The antibody fragment in this study covered a surface of the sulfur carrier protein ThiS, from Actinomycetes, where an exposed strand ran beside the end of a helix. Charged side chains lined one side of this patch, and small hydrophobic ones filled much of the rest.

Target sequence: MSRMQLVVNAVTADVDDAATIADVVRDLAGIAEPRGVAVALNGAVVPKASWAETRPADGDTIDVLTAVQGG

Starting antibody: VH: QVQLVQSGAEVKKPGASVKVSCKASGYTFTDYGINWVRQAPRQGLEWMGMIFPGSGLTRYAQKFKDRVTMTRDTSTSTVYMELSSLRSEDTAVYYCARGDPLLPFLYVFDYWGQGTLVTVSS VL: DIVMTQTPLSLSVTPGQPASISCRSSESLQFLEDIYALYWYLHKPGQPPQLLIYLASNRASGVPDRFSGSGSGTDFTLKISRVEAEDVGVYYCMQDFPGLSTFGGGTKVEIK

Computed backbone of the complex, before any changes:
């Protein structure tokens, strides 16, 4: 079983290497419909429409922000 | 109704490994994370780590990260916690607990397994 | 990992008297503006832990208003304005950055 290591909101997480941004957001946010959530992958915004088809690579940095949070 | 059922008590020698199972029922297994918390005799609760069965996402407390591995089997709705290089200080009751999202990124432990006593002695 | 330090280790309280429990984290628990990832649980013998306070200051549903939480940054307090017999147990603060929880050492509250 292949795993990769990501840095999510500055904290290391291990996931299946097939995980998508959508999987990470669902699991970290703990909700099926994460309203008001923005994602950056290595500093670049990932549109919500692209989350399910975007697969991070080992060592990638993901920032998950809510609508009420200033950066 | 939600149940978490853990495997039975274990007696181990220092240096061995233990693998405790936690079988979930009564809810959609992949929708909730599972946390592992232990309580040594006369001590408080100690969080060890968590796994989200959907993506397999795991995070471990720094104290345990080199010795703990959490896995899941979605076909049996079961989570496993394996702790290696056991020491006498690892004698404790080990609990699995379901993380219920209260708000985004914020979880409470709403359902707990019955606990598994692991005794490590020479 | 974030270390959570509770004081005192135990309290022996006459019924009807106040109690105050302190929790200090090794790093700021600010999750968002005015949102702190800090929780208080009560663990009574023979029961699972019960959530009392979430996000440092919000009382969980069904928790009496004699319980209140306060604090920010790294310093947090749980207050019980009048301790009742049913409040006996071990109180834990917990931080919960997504997927990386840490409990405090616990404060045992007993009735005198």
């Amino acid at each position: 079983m292949s795993r990769m290591q990501l840095v999510v909101n500055a904290v290391t997480a291990d996931v299946d290497d097939a995980a998508t941004i959508a999987d990470v957001v669902r699991d970290l946010a703990g909700i099926a419909e994460p309203r008001g959530v923005a994602v950056a992958l290595n500093g670049a915004v990932v549109p919500k429409a692209s989350w399910a088809e975007t697969r991070p690579a080992d060592g990638d940095t993901i920032d998950v922000l809510t609508a009420v949070q200033g950066g | 109704q939600v149940q978490l059922v853990q495997s039975g008590a274990e007696v181990k020698k220092p240096g061995a490994s233990v693998k405790v199972s936690c079988k979930a029922s009564g809810y959609t297994f992949t929708d909730y994370g599972i946390n592992w918390v232990r309580q040594a005799p006369r001590q408080g609760l100690e969080w060890m780590g968590m796994i989200f069965p959907g993506s397999g996402l795991t995070r471990y407390a720094q104290k345990f990260k080199d010795r703990v591995t959490m896995t899941r089997d979605t076909s049996t709705s079961t989570v496993y916690m394996e702790l290696s290089s056991l020491r006498s200080e690892d004698t404790a009751v080990y609990y699995c607990a379901r993380g219920d999202p209260l708000l985004p990124f914020l979880y409470v432990f709403d359902y707990w397994g019955q606990g598994t006593l692991v005794t490590v002695s020479s | 990992d974030i270390v959570m330090t509770q004081t005192p280790l135990s309290l022996s309280v006459t019924p009807g008297q106040p109690a105050s429990i302190s929790c200090r984290s090794s790093e700021s628990l600010q999750f968002l503006e005015d949102i702190y990832a800090l929780y208080w649980y009560l663990h009574k013998p023979g029961q699972p832990p019960q959530l009392l306070i979430y996000l440092a200051s919000n009382r969980a549903s069904g928790v009496p208003d004699r319980f209140s939480g306060s604090g920010s940054g790294t310093d947090f307090t749980l207050k019980i304005s009048r301790v009742e017999a049913e409040d006996v147990g071990v109180y834990y603060c917990m931080q919960d950055f997504p997927g990386l929880s840490t409990f405090g050492g616990g404060t045992k509250v007993e009735i005198k």

All structures and outcomes here were computed predictions, not laboratory measurements. Each mutant was built on the best design so far, called the template, and compared with it. Numbering is sequential along each chain rather than by an antibody scheme.

## Heavy-chain R59Y

Heavy-chain Arg59, in CDR-H2, lay against the target's Val11 and Ala13 and hydrogen-bonded to its Val8 backbone. With tyrosine there, predicted affinity increased sharply, and this mutant became the template.

The ring gave up that bond but covered target Val11, Thr12 and Ala13, while heavy-chain Phe52 and Asp31 gained contacts with the helix region. An aromatic face probably suited this mostly nonpolar stretch better than a flexible, charged side chain.

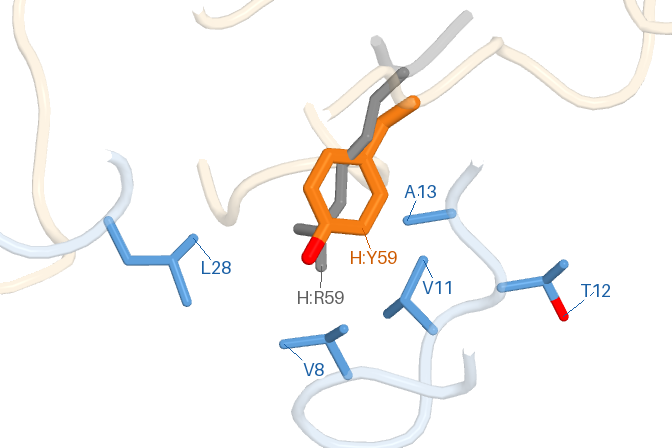
Heavy-chain R59Y, with the old side chain in gray, the new one in orange, and target Val8, Val11, Thr12, Ala13 and Leu28 in blue. Each close-up shows one of several predicted models, with close polar atoms joined by dashes; the discussion ignores those that don't recur across predictions.

## Heavy-chain T58R

Heavy-chain Thr58 hydrogen-bonded to target Arg3 and paired backbone to backbone with target Asp14. Changing it to arginine decreased predicted affinity.

The backbone pairing survived and a salt bridge formed with target Asp16, but the new positive charge sat near target Arg3, which lost its bond to heavy-chain Gly56. In this setting, disturbing Arg3 may have cost more than the bridge returned.

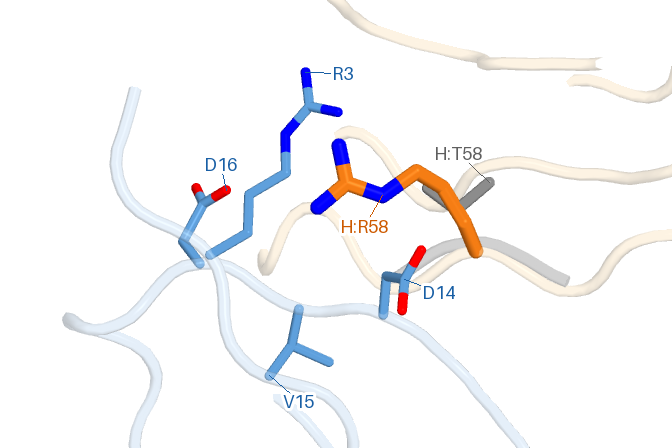
Heavy-chain T58R beside target Arg3, Asp14, Val15 and Asp16.

## Heavy-chain Y107N

In CDR-H3, heavy-chain Tyr107 rested on target Leu28 and hydrogen-bonded to its backbone. Asparagine brought a large decrease in predicted affinity.

The complex could not be modelled reliably, leaving the new contacts unknown. Asparagine was plausibly too short to reach the end of the helix.

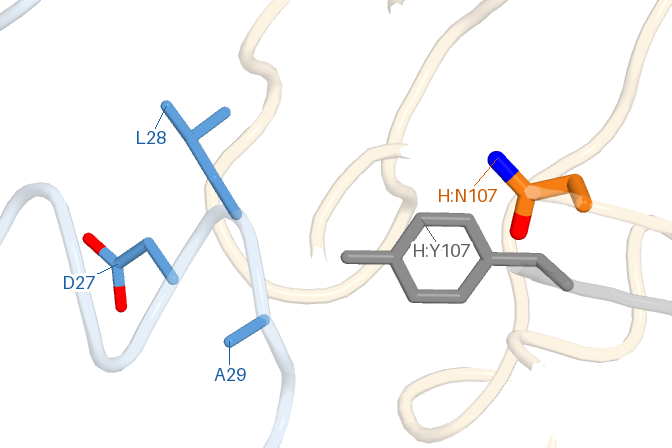
Heavy-chain Y107N with target Asp27, Leu28 and Ala29.

## Light-chain P98D

Light-chain Pro98, in CDR-L3, only grazed target Val11. Predicted affinity decreased when it became aspartate.

The contact stayed just as faint, so it did not explain the result. Proline's rigid ring may have helped to shape the loop.

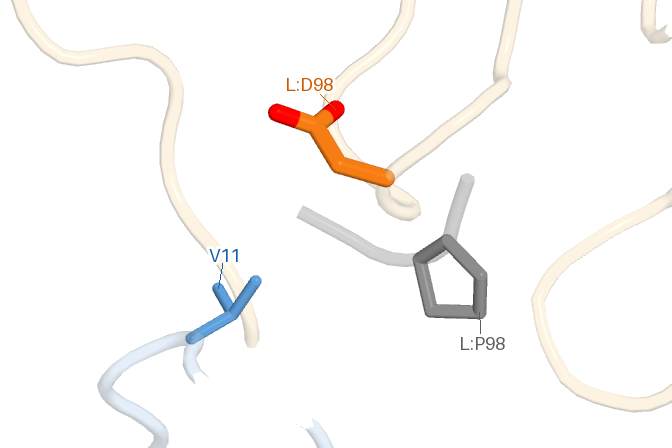
Light-chain P98D near target Val11, with the old binder laid onto the new pose.

## Heavy-chain S55T

Heavy-chain Ser55 hydrogen-bonded to target Asp27 and to the backbone of target Asp16. Threonine, larger by a methyl group, decreased predicted affinity.

It kept those bonds and added contact with target Val15, Ala19, Asp23 and Asp27. The contacts showed no clear penalty, although the methyl may have crowded a snug site.

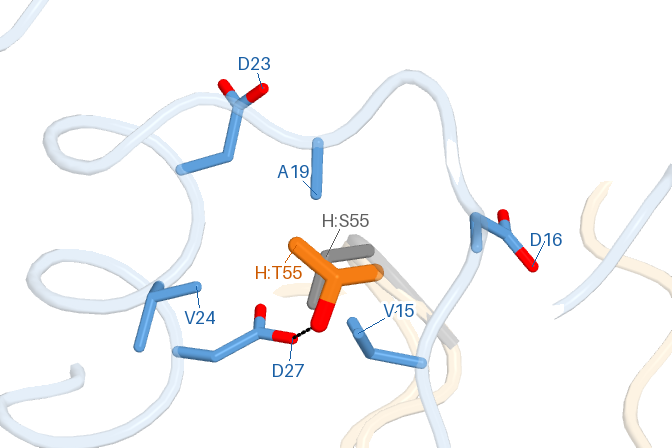
Heavy-chain S55T among target Val15, Asp16, Ala19, Asp23 and Asp27.

## Heavy-chain G56D

The backbone of heavy-chain Gly56 formed a hydrogen bond with target Arg3. With aspartate in its place, predicted affinity decreased steeply.

A salt bridge to Arg3 replaced that bond, but heavy-chain Arg72 lost its own bridge to target Asp16. The turn may also have needed a backbone shape that glycine adopts most easily.

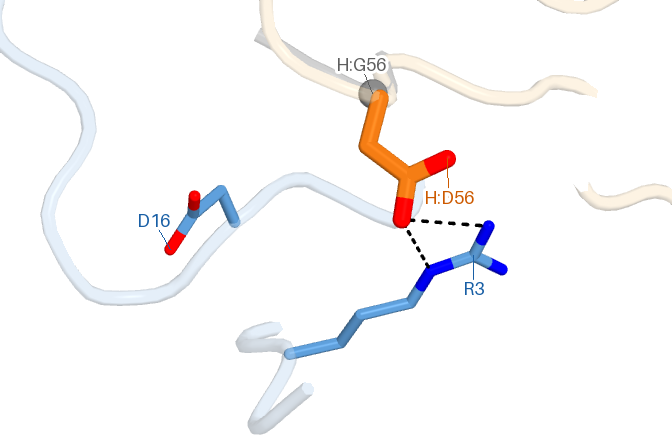
Heavy-chain G56D with target Arg3 and Asp16.

## Light-chain P98G

Light-chain Pro98, at the fringe of target Val11, was next changed to glycine. The decrease in predicted affinity was large.

Glycine also just brushed Val11, and the only gain was a distant hydrogen bond between heavy-chain Thr30 and target Arg26. Together with the aspartate mutant, this suggested that proline's value lay in stiffening CDR-L3.

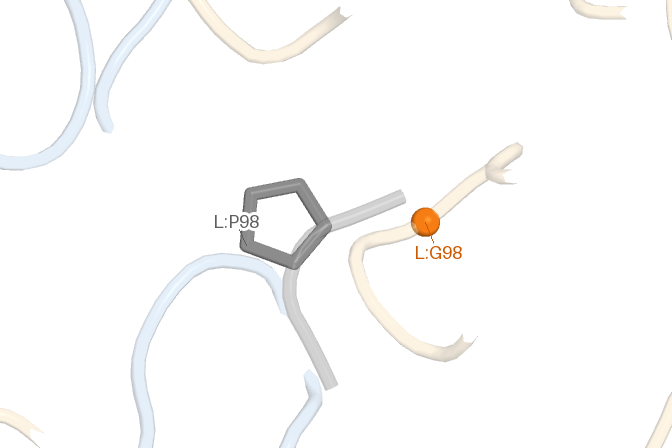
Light-chain P98G, with the old binder laid onto the new pose and no target residue close enough to draw.

## Heavy-chain L57M

Heavy-chain Leu57 nestled against target Ala13, Val15 and Leu28. Swapping it for methionine greatly decreased predicted affinity.

Methionine touched the same residues, while hydrogen bonds elsewhere were both gained and lost. That left the size of the drop unexplained, though the side chain may have paid for extra flexibility without finding a new partner.

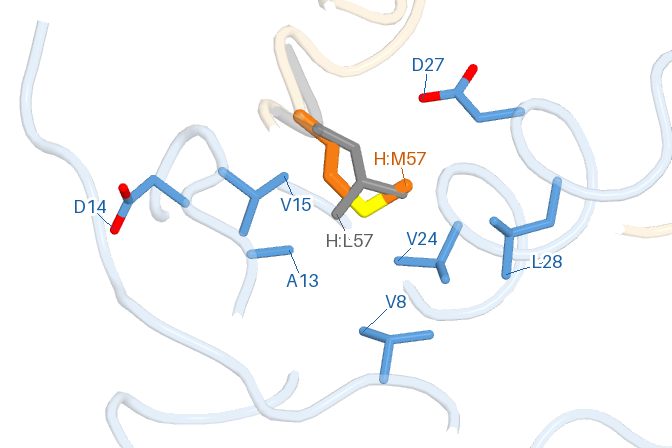
Heavy-chain L57M among target Ala13, Val15, Asp27 and Leu28.

## Heavy-chain L57N

The same heavy-chain leucine, on target Ala13, Val15 and Leu28, was then changed to asparagine. Predicted affinity increased greatly, making this the new template.

Asn57 stayed against target Val15 and hydrogen-bonded to target Arg3, Asp27 and the Asp16 backbone. The pose shifted: heavy-chain Tyr59 reached target Asp27, while heavy-chain Ser55 lost its backbone bonds and heavy-chain Asp31 its salt bridge. An amide both donates and accepts hydrogen bonds, so it probably satisfied polar groups that leucine and methionine could not.

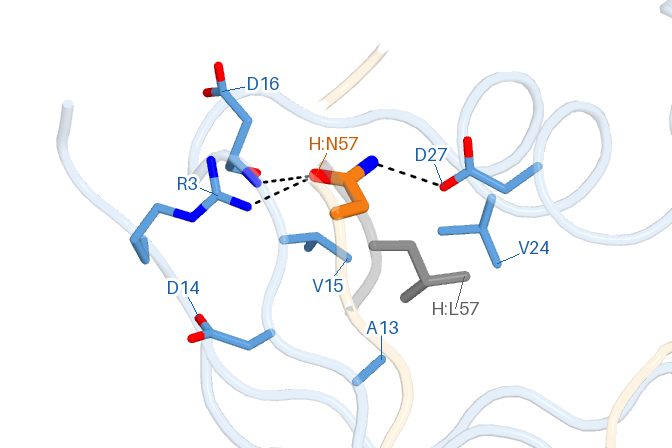
Heavy-chain L57N with target Arg3, Val15, Asp16 and Asp27.

## Light-chain F97L

Light-chain Phe97, in CDR-L3, lay across target Val64, Leu65 and Thr66. A change to leucine decreased predicted affinity.

Leucine found no lasting contact with the target, and light-chain Pro98 and heavy-chain Trp47 also lost contacts. The smaller side chain apparently lacked the ring's reach.

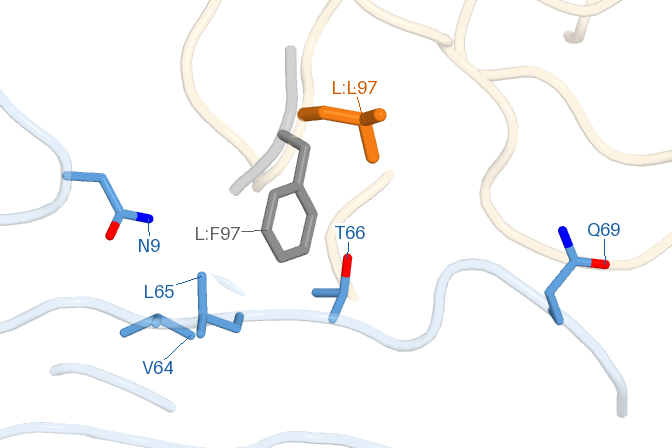
Light-chain F97L near target Asn9, Val64, Leu65, Thr66 and Gln69.

## Heavy-chain T58R/L102V and light-chain L32S

Heavy-chain Thr58 was bonded to the backbone of target Asp14, heavy-chain Leu102 in CDR-H3 had no stable target partner, and light-chain Leu32 in CDR-L1 skimmed target Val68. Changing them to arginine, valine and serine, respectively, increased predicted affinity, and all three changes were carried forward.

Arg58 kept the backbone pairing and leaned on target Asp14 and Arg3, despite sharing the latter's charge. The other two positions gained no contacts. T58R alone had been unfavorable earlier, so the shifted pose or the accompanying changes may have mattered, but none could be credited individually.

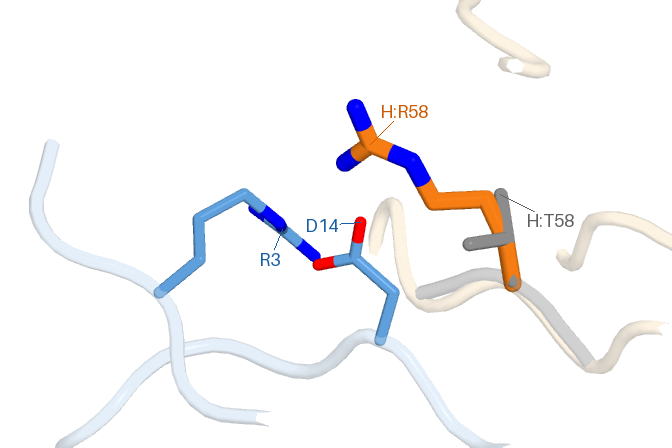
Heavy-chain T58R beside target Arg3 and Asp14.

## Heavy-chain P104E/F105L/Y107R

In CDR-H3, heavy-chain Pro104 touched target Ile31, and heavy-chain Phe105 sat among target Leu28, Ala29, Pro34, Val37 and Val64. Heavy-chain Tyr107 bonded to the target backbone at Asp27, Leu28 and Gly30. With glutamate, leucine and arginine in their places, predicted affinity was essentially unchanged, and the template stayed.

Glu104 formed a salt bridge with target Arg35, while Leu105 covered less of the hydrophobic patch and Arg107 lost tyrosine's hydrogen bonds. Gains and losses seemed to cancel.

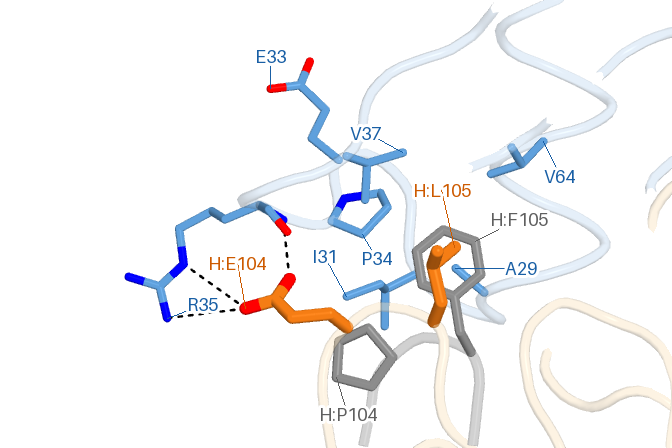
Heavy-chain F105L and P104E with target Ala29, Ile31, Pro34, Arg35, Val37 and Val64.

## Heavy-chain G56Q/R58W/Y59N

Heavy-chain Gly56 and Arg58 both met target Arg3, with Arg58 also paired to target Asp14. Heavy-chain Tyr59 spanned target Val11, Ala13, Asp27 and Leu28. Substituting glutamine, tryptophan and asparagine decreased predicted affinity severely.

No dependable pose emerged. Losing the glycine turn or the tyrosine ring could have contributed, as could tryptophan's bulk, but the effects could not be separated.

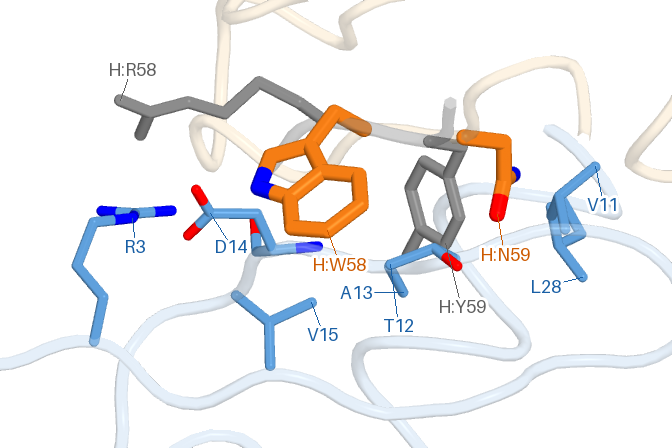
Heavy-chain Y59N and R58W, laid onto the template's pose, near target Arg3, Val11, Ala13, Asp14 and Leu28.

## Heavy-chain L103W/P104L and light-chain L100I

Heavy-chain Leu103 lightly brushed target Ala29, heavy-chain Pro104 touched target Ile31, and light-chain Leu100 in CDR-L3 covered target Ala10 and Val11. A large decrease in predicted affinity followed their change to tryptophan, leucine and isoleucine.

Trp103 made no consistent contact, Leu104 met target Pro34 instead, and Ile100 kept only target Val11. Heavy-chain Phe105 and Asn57 lost hydrogen bonds to target Ala29 and Arg3, respectively, suggesting that the changes together had unsettled the wider interface.

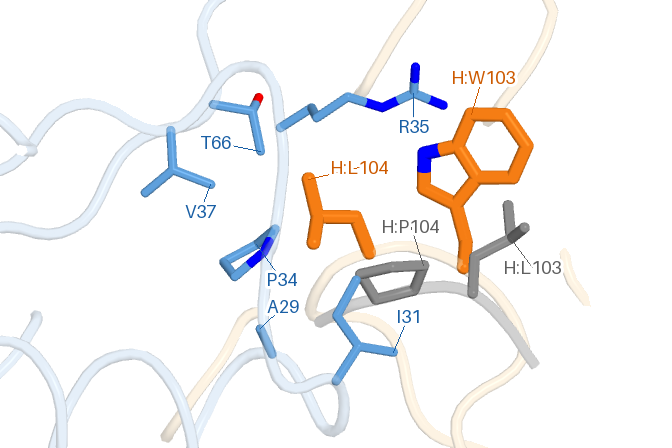
Heavy-chain P104L and L103W near target Ala29, Ile31, Pro34 and Arg35.

## Heavy-chain Y59R

Heavy-chain Tyr59, which covered target Val11, Ala13 and Leu28 and hydrogen-bonded to target Asp27, was returned to arginine. Predicted affinity decreased sharply.

Arginine touched only target Val11. Tyrosine was thus preferred both before and after the pose shifted, probably because its ring covered this surface more fully.

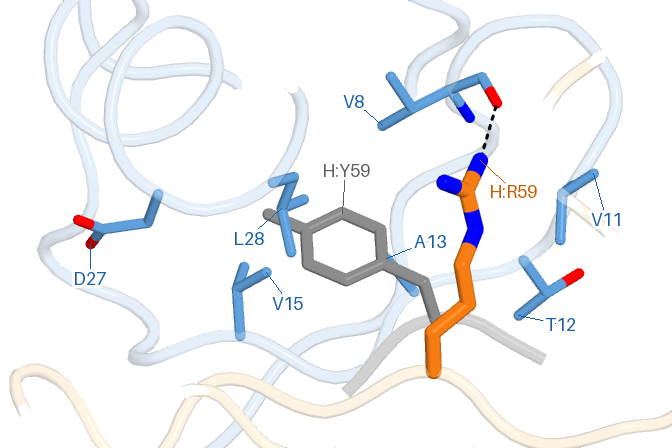
Heavy-chain Y59R with target Val11, Ala13, Asp27 and Leu28.

## What the predictions favored

The best design came from the T58R/L102V/L32S mutant. It carried heavy-chain L57N/T58R/R59Y/L102V and light-chain L32S, with a confidently modelled interface and a large increase in predicted affinity over the start.

Its sequence: VH: QVQLVQSGAEVKKPGASVKVSCKASGYTFTDYGINWVRQAPRQGLEWMGMIFPGSGNRYYAQKFKDRVTMTRDTSTSTVYMELSSLRSEDTAVYYCARGDPVLPFLYVFDYWGQGTLVTVSS VL: DIVMTQTPLSLSVTPGQPASISCRSSESLQFSEDIYALYWYLHKPGQPPQLLIYLASNRASGVPDRFSGSGSGTDFTLKISRVEAEDVGVYYCMQDFPGLSTFGGGTKVEIK

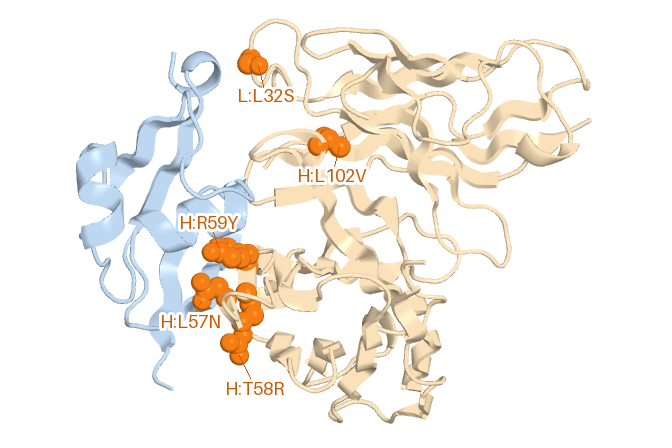
The whole final complex, with the target in pale blue, the binder in pale orange and side chains that differ from the start as orange spheres.

The predictions favored a CDR-H2 that tied the target's strand to its helix. On the heavy chain, this meant an amide at 57 between target Arg3 and Asp27, a tyrosine ring at 59 over target Val11, Ala13 and Leu28, and small Ser55 and Gly56 in the turn. Position 58 supplied backbone pairing with target Asp14, and arginine there was favored only in combination.

Heavy-chain Phe105 covered the hydrophobic patch around target Val37 and Val64, while heavy-chain Tyr107 held the end of the helix. Replacing these rings broke even only in a mutant that also gained a salt bridge to target Arg35. On the light chain, the predictions preferred aromatic Phe97 and rigid Pro98.

They argued against enlarging heavy-chain 55 or 56, placing methionine at heavy-chain 57 or arginine at 59, shrinking heavy-chain Tyr107 to asparagine, and loosening CDR-L3. A new salt bridge was no guarantee of higher predicted affinity when it displaced existing bonds.